# An antibody Fv against a plant HSF-type DNA-binding domain

The surface covered by this antibody was mostly helical, with a loop near the target's N-terminus, an acidic patch, and a helix mixing lysines with hydrophobic side chains. The target was an HSF-type DNA-binding domain-containing protein from Brassicaceae.

Target sequence: MALNFPKGVSVFHMRIYKVVEDPSSDSVISWGKDNNSFVIWNLEEFTRRDIVGDFDCSRFSEFRSELRYYGFKRIKKGSGELEYGNEDFVRGQPERLKTMMIKAWRKNKAKFKARKAAEELQRLQI

Starting Fv: VH: QVQLKESGPGLVAPSQSLSITCTVSGFSLSDYSVNWIRQPPGKGLEWLGMIWRAGKKNYNSALKSRLSITKDNSKSQVFLKMNSLQTDDTARYYCARSGKRFFGPNGIAYWGQGTLVTVSA VL: DIQMTQTTSSLSASLGDRVTISCRASHDILALLNWYQQKPDGTLKLLIYYLDNLQSGVPSRFSGSGSGTDYSLTISNLEQEDVATYFCQQTSGEEWTFGGGTKLEIK

In silico complex, binder last:
Amino acid sequence: MALNFPKGVSVFHMRIYKVVEDPSSDSVISWGKDNNSFVIWNLEEFTRRDIVGDFDCSRFSEFRSELRYYGFKRIKKGSGELEYGNEDFVRGQPERLKTMMIKAWRKNKAKFKARKAAEELQRLQI
Amino acid sequence: QVQLKESGPGLVAPSQSLSITCTVSGFSLSDYSVNWIRQPPGKGLEWLGMIWRAGKKNYNSALKSRLSITKDNSKSQVFLKMNSLQTDDTARYYCARSGKRFFGPNGIAYWGQGTLVTVSA
Amino acid sequence: DIQMTQTTSSLSASLGDRVTISCRASHDILALLNWYQQKPDGTLKLLIYYLDNLQSGVPSRFSGSGSGTDYSLTISNLEQEDVATYFCQQTSGEEWTFGGGTKLEIK
Repeated sequence: MALNFPKGVSVFHMRIYKVVEDPSSDSVISWGKDNNSFVIWNLEEFTRRDIVGDFDCSRFSEFRSELRYYGFKRIKKGSGELEYGNEDFVRGQPERLKTMMIKAWRKNKAKFKARKAAEELQRLQI
Repeated sequence: QVQLKESGPGLVAPSQSLSITCTVSGFSLSDYSVNWIRQPPGKGLEWLGMIWRAGKKNYNSALKSRLSITKDNSKSQVFLKMNSLQTDDTARYYCARSGKRFFGPNGIAYWGQGTLVTVSA
Repeated sequence: DIQMTQTTSSLSASLGDRVTISCRASHDILALLNWYQQKPDGTLKLLIYYLDNLQSGVPSRFSGSGSGTDYSLTISNLEQEDVATYFCQQTSGEEWTFGGGTKLEIK
């Protein structure tokens, strides 16, 4: 059964969802146990397949930075697994990706405005 | 200072291919994305495609079968190739720099002067 | 792909006026909208990115607003130098698309 993504959601969120959902990649990357996260099981094979290239990244560290920018958070369970999730990144509910995107961009816009305001205040203080 | 400069053939016959080179300076192609945009005389802007810092490419889907965007980071050059030209492909062709972020806040802040390409028999 | 429509192709106004230029998207673009100015000599300039962020060097009389599919550029206190064609552009999808442009003239 094919899932329809909501219109206007970023291609970043759609591609993460598609990569995680694709059963051909399950040995490398798949859904986490709670269906609101993904786990990278094999970082070496993830890198060899150049999955980060689909996100315009050349290194995993850049991909991690993009994950955080688009609303993913690292989930630490003590086992060292590379797991990332968000309450709105839910298996079987691709319509929630729009909510995830809106929240992430609202937060990023607020950070940007705060940074610009701080820079202007510092300039005025001479 | 950031500069982009297009170099193209000027005149091309119908059914032939177009090749334009964008030479950039003041920044690294490994840090920023470059867009191709065209403007037919008296008409609006048409986005053709872009190449991102790690080499990912996005194309205008209406033109994708005729377009190829590549780059050589070491030469600071971006290349546009367009096949099967027709007279309505006559336009000023621009290369222009936008930011790093793939899908998100981004704008085309630095433009080349553009090069006119005329498709005529 | 996402179509961007500027239904007003040409607009006339007087010096000092407040002018609003409209732009409509075929799909929700989540405020990922830019505005560009093209002067009569052909020179292109980014004015506003991500809805309401002024590019460096752009006068504060330019402002952007909107949400969902409906967006506007407002020019307060119109000046002679604002004679230009204005384009909206979305960056929400893999294909970036421009509106058809709105030519602004002074009466």

Structures and outcomes were computed rather than measured, each effect coming from a comparison of predicted interfaces. Numbering is sequential along each chain, and residues without a heavy-chain or light-chain label belong to the target.

## Design 1: Light-chain Gly93→Trp

Light-chain Gly93, in CDR-L3, only grazed Val11 before becoming tryptophan. The calculation disfavored the edit relative to the starting design. No reliable pose emerged, so crowding by the indole was only a possible explanation.

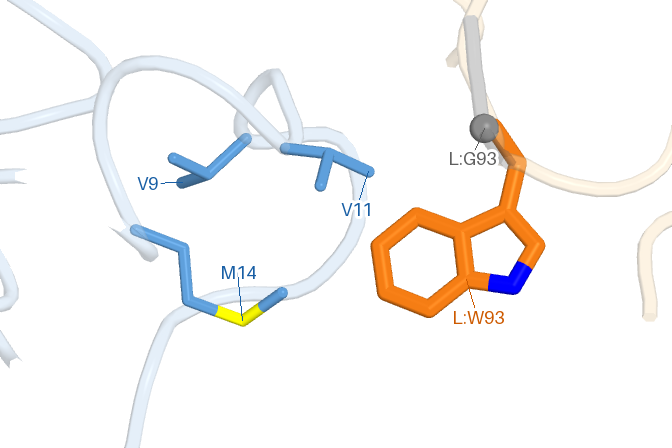
Light-chain Gly93→Trp near Val9, Val11 and Met14, with the old residue gray, the new one orange and the target blue. Dashes in these pictures mark polar contacts in a single prediction; a bond that most other predictions lack is treated as absent in the text.

## Design 2: Heavy-chain Phe102→Gly, Phe103→His and Gly104→Thr

In CDR-H3, heavy-chain Phe102 lay against Arg15, Phe55 and Asp56, heavy-chain Phe103 covered Val11, and both backbones hydrogen-bonded to Tyr70. Heavy-chain Gly104 brushed Trp105. Replacing all three was disfavored, and the antibody could not be placed with confidence. Lost hydrophobic surface or an altered loop shape may have been responsible.

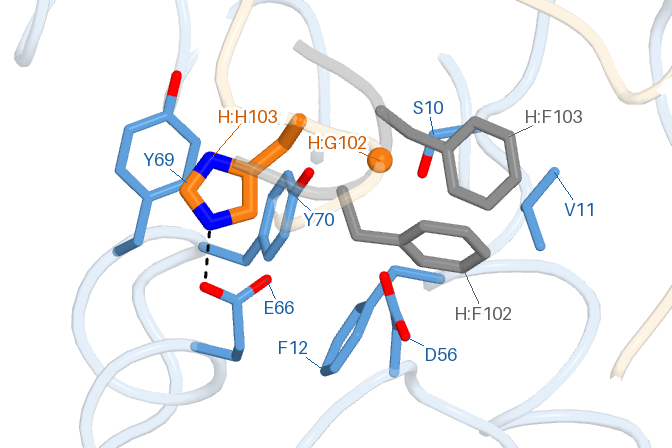
Heavy-chain Phe102→Gly and Phe103→His, with target Val11, Asp56 and Tyr70.

## Design 3: Heavy-chain Ala54→Leu

Heavy-chain Ala54, in CDR-H2, touched Asp56 and hydrogen-bonded to it through its own backbone. The calculation was indifferent to leucine, so the starting design stayed. The longer side chain reached Cys57 and Ser58, but heavy-chain Arg53 lost its backbone's bond to Asp56, perhaps cancelling the gain.

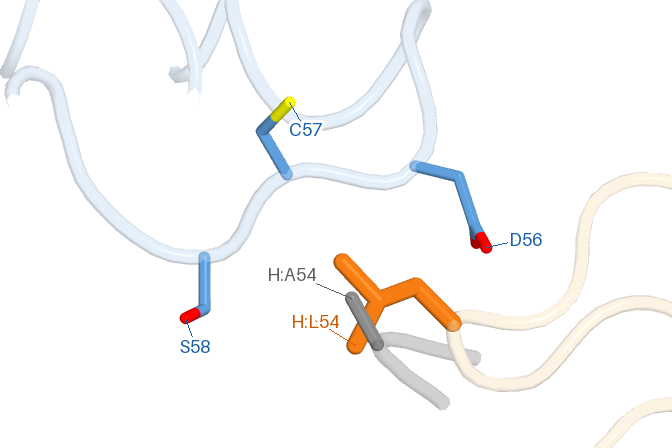
Heavy-chain Ala54→Leu beside Asp56, Cys57 and Ser58.

## Design 4: Heavy-chain Ala54→Leu and Phe103→Leu, light-chain Ala31→Phe

The same edit beside Asp56 was combined with changes to heavy-chain Phe103, which contacted Val11 and Tyr70, and light-chain Ala31, which had no consistent partner. This combination was favored by the calculation and became the best design so far.

Heavy-chain Leu54 again reached Cys57 and Ser58, while heavy-chain Leu103 settled against Tyr70 and kept the backbone bond. In CDR-L1, light-chain Phe31 met Lys109, and nearby light-chain Tyr50 traded its bond to Trp105 for one to Lys109 and contact with Phe112. Broader packing on that helix plausibly helped, although the edits' contributions could not be separated here.

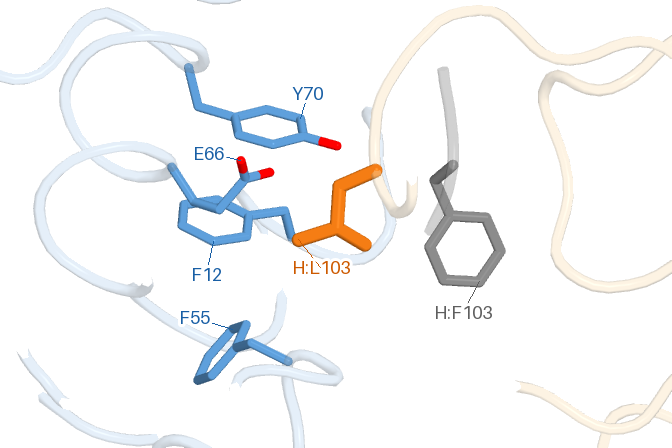
Heavy-chain Phe103→Leu near Phe12, Phe55, Glu66 and Tyr70, with the old binder superposed on the new pose.

## Design 5: Light-chain Leu51→Phe

Light-chain Leu51, in CDR-L2, rested on Lys109. Phenylalanine was disfavored relative to design 4. The ring still touched Lys109, but light-chain Phe31 lost its contact there and light-chain Tyr50 its backbone bond, suggesting competition for limited room.

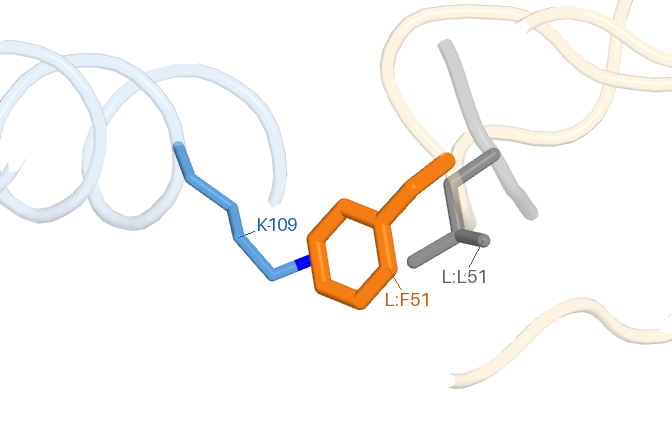
Light-chain Leu51→Phe beside Lys109.

## Design 6: Light-chain Phe31→Leu

Light-chain Phe31, which leaned on Lys109, became leucine. The calculation disfavored this design. Leucine found no stable contact and light-chain Tyr50 left Phe112, so the smaller side chain probably filled the space less well.

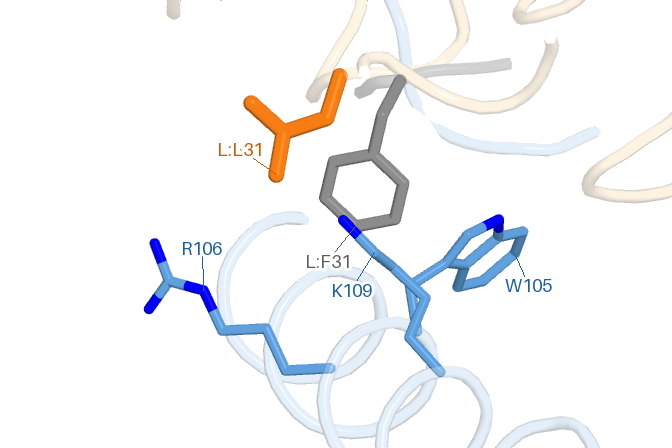
Light-chain Phe31→Leu with Trp105, Arg106 and Lys109.

## Design 7: Light-chain Phe31→Ile

The same ring on Lys109 was exchanged for β-branched isoleucine. This too was disfavored. Isoleucine did reach Lys109, yet light-chain Tyr50 again lost Phe112. Together, the two aliphatic replacements suggested that a broad aromatic face mattered beyond hydrophobicity alone.

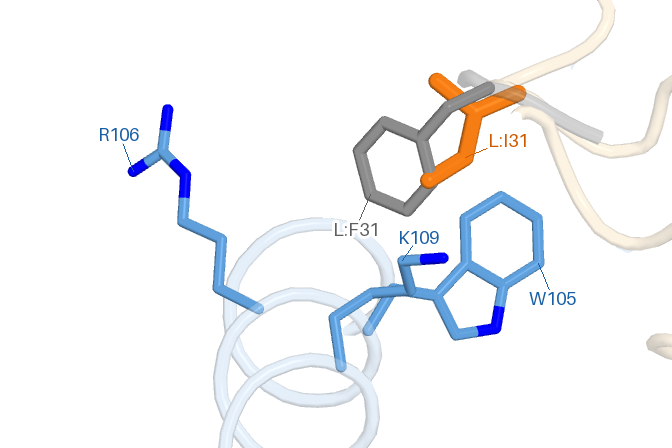
Light-chain Phe31→Ile with Trp105, Arg106 and Lys109.

## Design 8: Heavy-chain Arg53→Lys

Heavy-chain Arg53 formed salt bridges with Asp56 and Glu62 and hydrogen-bonded to the backbone of Asp56. Lysine was favored by the calculation and carried forward. It kept the Glu62 bridge and the hydrogen bond, and now lay against Asp56. Its slimmer tip may have fitted the acidic patch better, and heavy-chain Lys56 no longer sat close to Arg15, possibly easing repulsion.

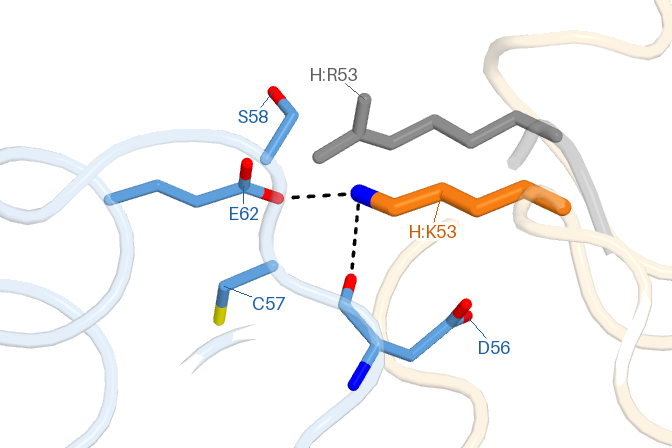
Heavy-chain Arg53→Lys with Asp56, Cys57, Ser58 and Glu62.

## Design 9: Heavy-chain Arg101→Asp, light-chain Leu30→Val and Ser92→Gly

Heavy-chain Arg101 paired with Glu66 and lay on Tyr69; light-chain Leu30 touched Lys98, Met101 and Ile102; light-chain Ser92 met Gly8. The edits together were neither favored nor disfavored, leaving design 8 in place.

Heavy-chain Asp101 contacted Phe112 instead, light-chain Val30 lost Met101, and light-chain Gly92 only skimmed Val9. New packing by heavy-chain Phe102 against Trp105 and Asn108 may have compensated.

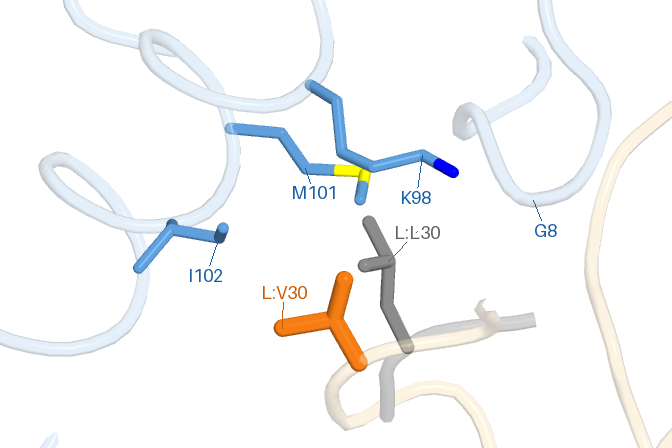
Light-chain Leu30→Val with Gly8, Lys98, Met101 and Ile102.

## Design 10: Heavy-chain Trp52→Tyr

Heavy-chain Trp52 spanned Arg15 and Asp56. With tyrosine there, the design was disfavored. Only the Asp56 contact survived at this position, suggesting that the larger indole was needed to cover both.

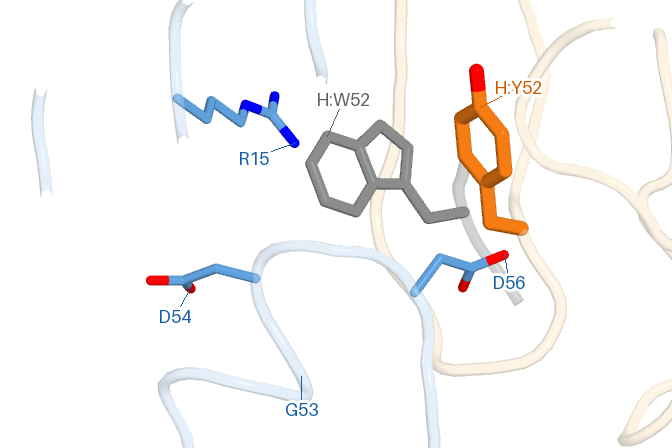
Heavy-chain Trp52→Tyr with Arg15, Gly53, Asp54 and Asp56.

## Design 11: Heavy-chain Lys57→Thr and Arg101→Lys, light-chain Asn53→Asp

Heavy-chain Lys57 had no regular partner, heavy-chain Arg101 engaged Glu66 and Tyr69, and light-chain Asn53 lightly touched Trp105 and Lys109. The calculation disfavored the set.

Heavy-chain Thr57 remained unengaged, heavy-chain Lys101 kept both contacts, and light-chain Asp53 gained a salt bridge to Lys109 and packing on Phe112. However, heavy-chain Phe102 left Asp56, and light-chain Phe31 lost Trp105, which it touched in design 8. Those losses may have outweighed the new charge pair.

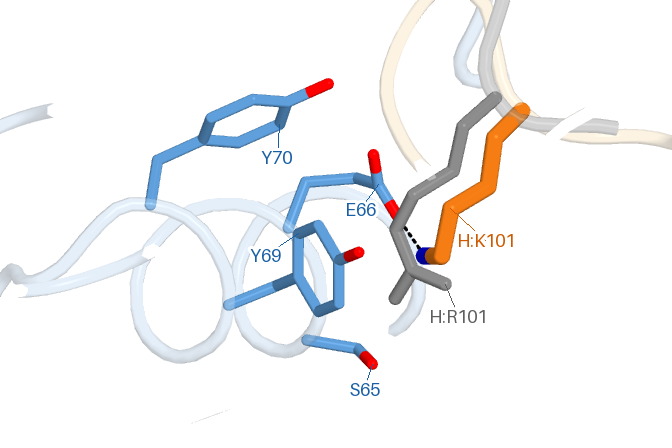
Heavy-chain Arg101→Lys with Ser65, Glu66, Tyr69 and Tyr70.

## Design 12: Heavy-chain Phe102→Leu

In the best design so far, heavy-chain Phe102 rested against Asp56. Leucine was disfavored by the calculation. It preserved that contact, and heavy-chain Leu103 even gained a backbone bond to Tyr70, so the contacts did not explain the result.

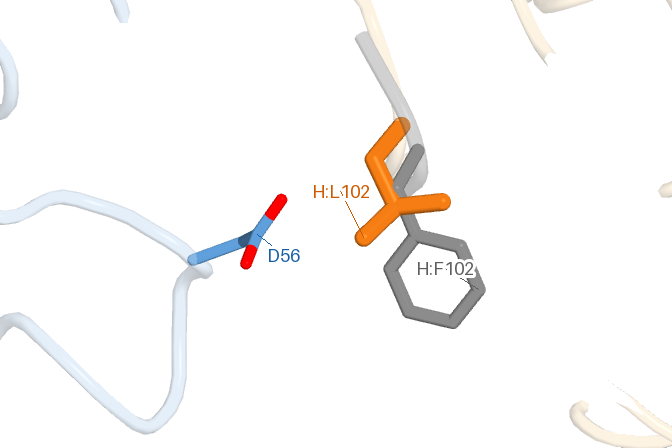
Heavy-chain Phe102→Leu beside Asp56.

## Design 13: Light-chain Leu30→Arg

Light-chain Leu30 sat among Lys98, Met101 and Ile102. The calculation strongly disfavored arginine. It kept those neighbors and reached Gly8, but brought positive charge close to Lys98, while light-chain Phe31 lost Trp105. Repulsion and the cost of putting a charge on a hydrophobic patch were the likely causes.

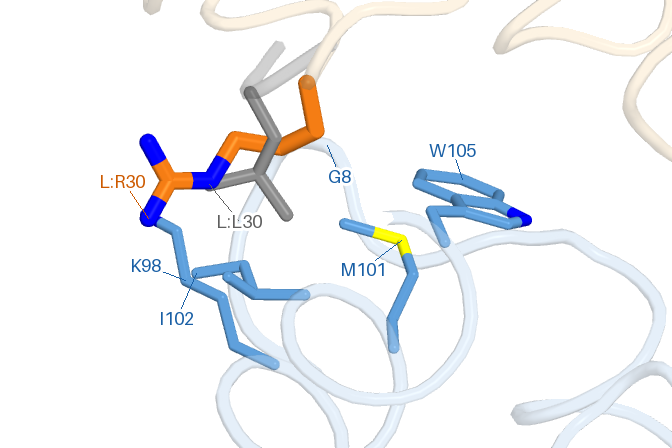
Light-chain Leu30→Arg with Gly8, Lys98, Met101, Ile102 and Trp105.

## Design 14: Heavy-chain Leu103→Tyr, light-chain Phe31→Tyr and Tyr50→Ile

Heavy-chain Leu103 touched Val11, light-chain Phe31 covered Met101, Ile102 and Trp105, and light-chain Tyr50 also met Trp105. Changing them together was heavily disfavored.

Heavy-chain Tyr103 held no lasting contact, light-chain Tyr31 merely brushed Arg106, and light-chain Ile50 scarcely reached Tyr69. Losing hydrophobic packing at all three sites probably explained the drop, though no single edit could be blamed.

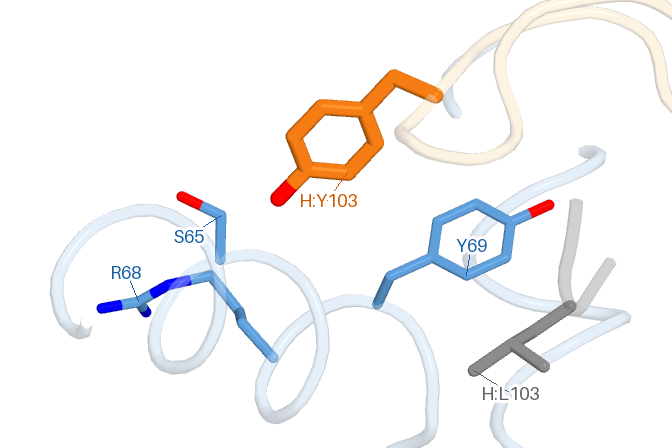
Heavy-chain Leu103→Tyr near Ser65, Arg68 and Tyr69, with the old binder superposed on the new pose.

## Design 15: Light-chain Ser92→Asp

Light-chain Ser92 lay against Gly8 in the target's N-terminal loop. Aspartate was disfavored. It kept the contact and added a hydrogen bond to the Gly8 backbone, which perhaps failed to repay the cost of stripping water from a carboxylate.

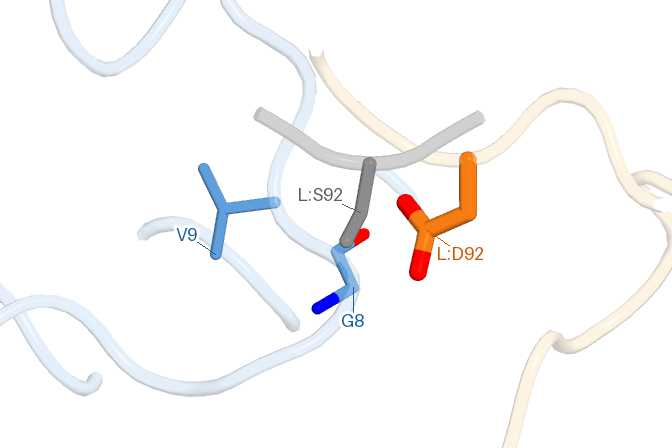
Light-chain Ser92→Asp beside Gly8 and Val9.

## Design 16: Heavy-chain Leu103→Ile, light-chain Leu51→Asn and Gly93→Trp

Heavy-chain Leu103 contacted Val11, light-chain Leu51 lay on Trp105, and light-chain Gly93 just reached Val11. This design was disfavored by a wide margin.

Heavy-chain Ile103 made only a backbone bond to Tyr70, light-chain Asn51 grazed Lys109, and light-chain Trp93 pressed against Gly8 and Val9. Light-chain Phe31 also left Trp105. Reduced packing on Trp105 probably hurt, and the added tryptophan, disfavored alone in design 1, may have contributed.

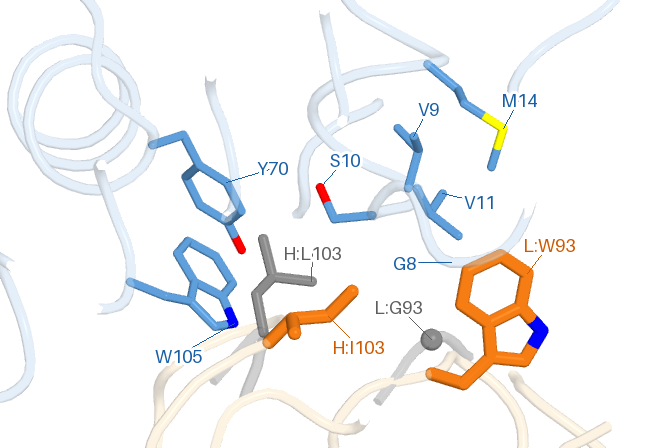
Heavy-chain Leu103→Ile and light-chain Gly93→Trp near Gly8, Val9, Val11 and Tyr70, with the old binder superposed on the new pose.

## Design 17: Heavy-chain Lys100→Gly

Heavy-chain Lys100, in CDR-H3, had no persistent contact with the target. The calculation favored glycine, and the edit was kept. Glycine had no partner either, but heavy-chain Trp52 gained Asp54, light-chain Asp28 made a backbone bond to Lys98, and light-chain Asp52 reached Trp105, while light-chain Glu94 lost Val11. The effect was presumably indirect, with a freer backbone or one less charge letting the loops settle.

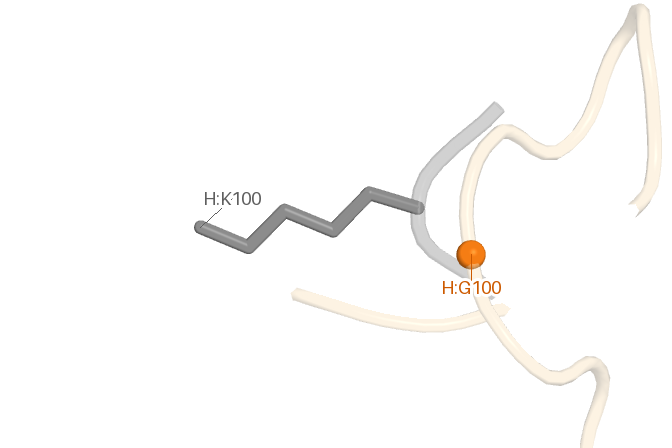
Heavy-chain Lys100→Gly, with no target residue near enough to draw.

## The final design

Design 17 was the best overall, strongly favored over the start and with a confidently predicted interface. It carried heavy-chain Arg53→Lys, Ala54→Leu, Lys100→Gly and Phe103→Leu, plus light-chain Ala31→Phe.

Final Fv: VH: QVQLKESGPGLVAPSQSLSITCTVSGFSLSDYSVNWIRQPPGKGLEWLGMIWKLGKKNYNSALKSRLSITKDNSKSQVFLKMNSLQTDDTARYYCARSGGRFLGPNGIAYWGQGTLVTVSA VL: DIQMTQTTSSLSASLGDRVTISCRASHDILFLLNWYQQKPDGTLKLLIYYLDNLQSGVPSRFSGSGSGTDYSLTISNLEQEDVATYFCQQTSGEEWTFGGGTKLEIK

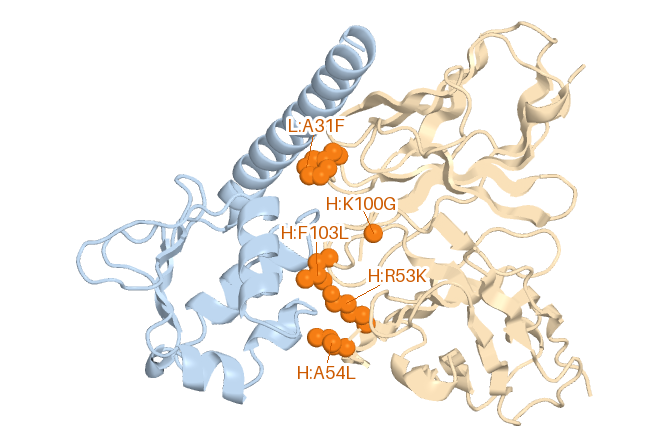
The final complex, with the target pale blue, the binder pale orange and side chains differing from the start as orange spheres.

## What this target wants from a binder

At the acidic patch, the predictions favored heavy-chain Trp52 spanning Arg15, Asp54 and Asp56, and heavy-chain Lys53 pairing with Glu62. Heavy-chain Leu54 covered Asp56 to Ser58, though it was neutral alone. In CDR-H3, they preferred glycine at heavy-chain position 100 and phenylalanine at 102, although neither held a clear contact in the final model. Heavy-chain Leu103, never tested alone, lay against Val11, Phe12 and Phe55, and heavy-chain Arg101 paired with Glu66 but was replaceable in one combination.

Along Met101, Ile102 and Trp105, the predictions favored hydrophobic cover from light-chain Leu30, Phe31, Tyr50 and Leu51. Light-chain Asp52 and Glu94 supplied acidic partners for target Lys109 and Arg15, respectively. Beside Gly8 and Val9, small uncharged residues suited light-chain positions 92 and 93.

The changes to avoid, by these predictions, were positive charge near Lys98, bulk or a carboxylate against the N-terminal loop, and loss of packing on Trp105. An added hydrogen bond or salt bridge did not by itself ensure better predicted binding.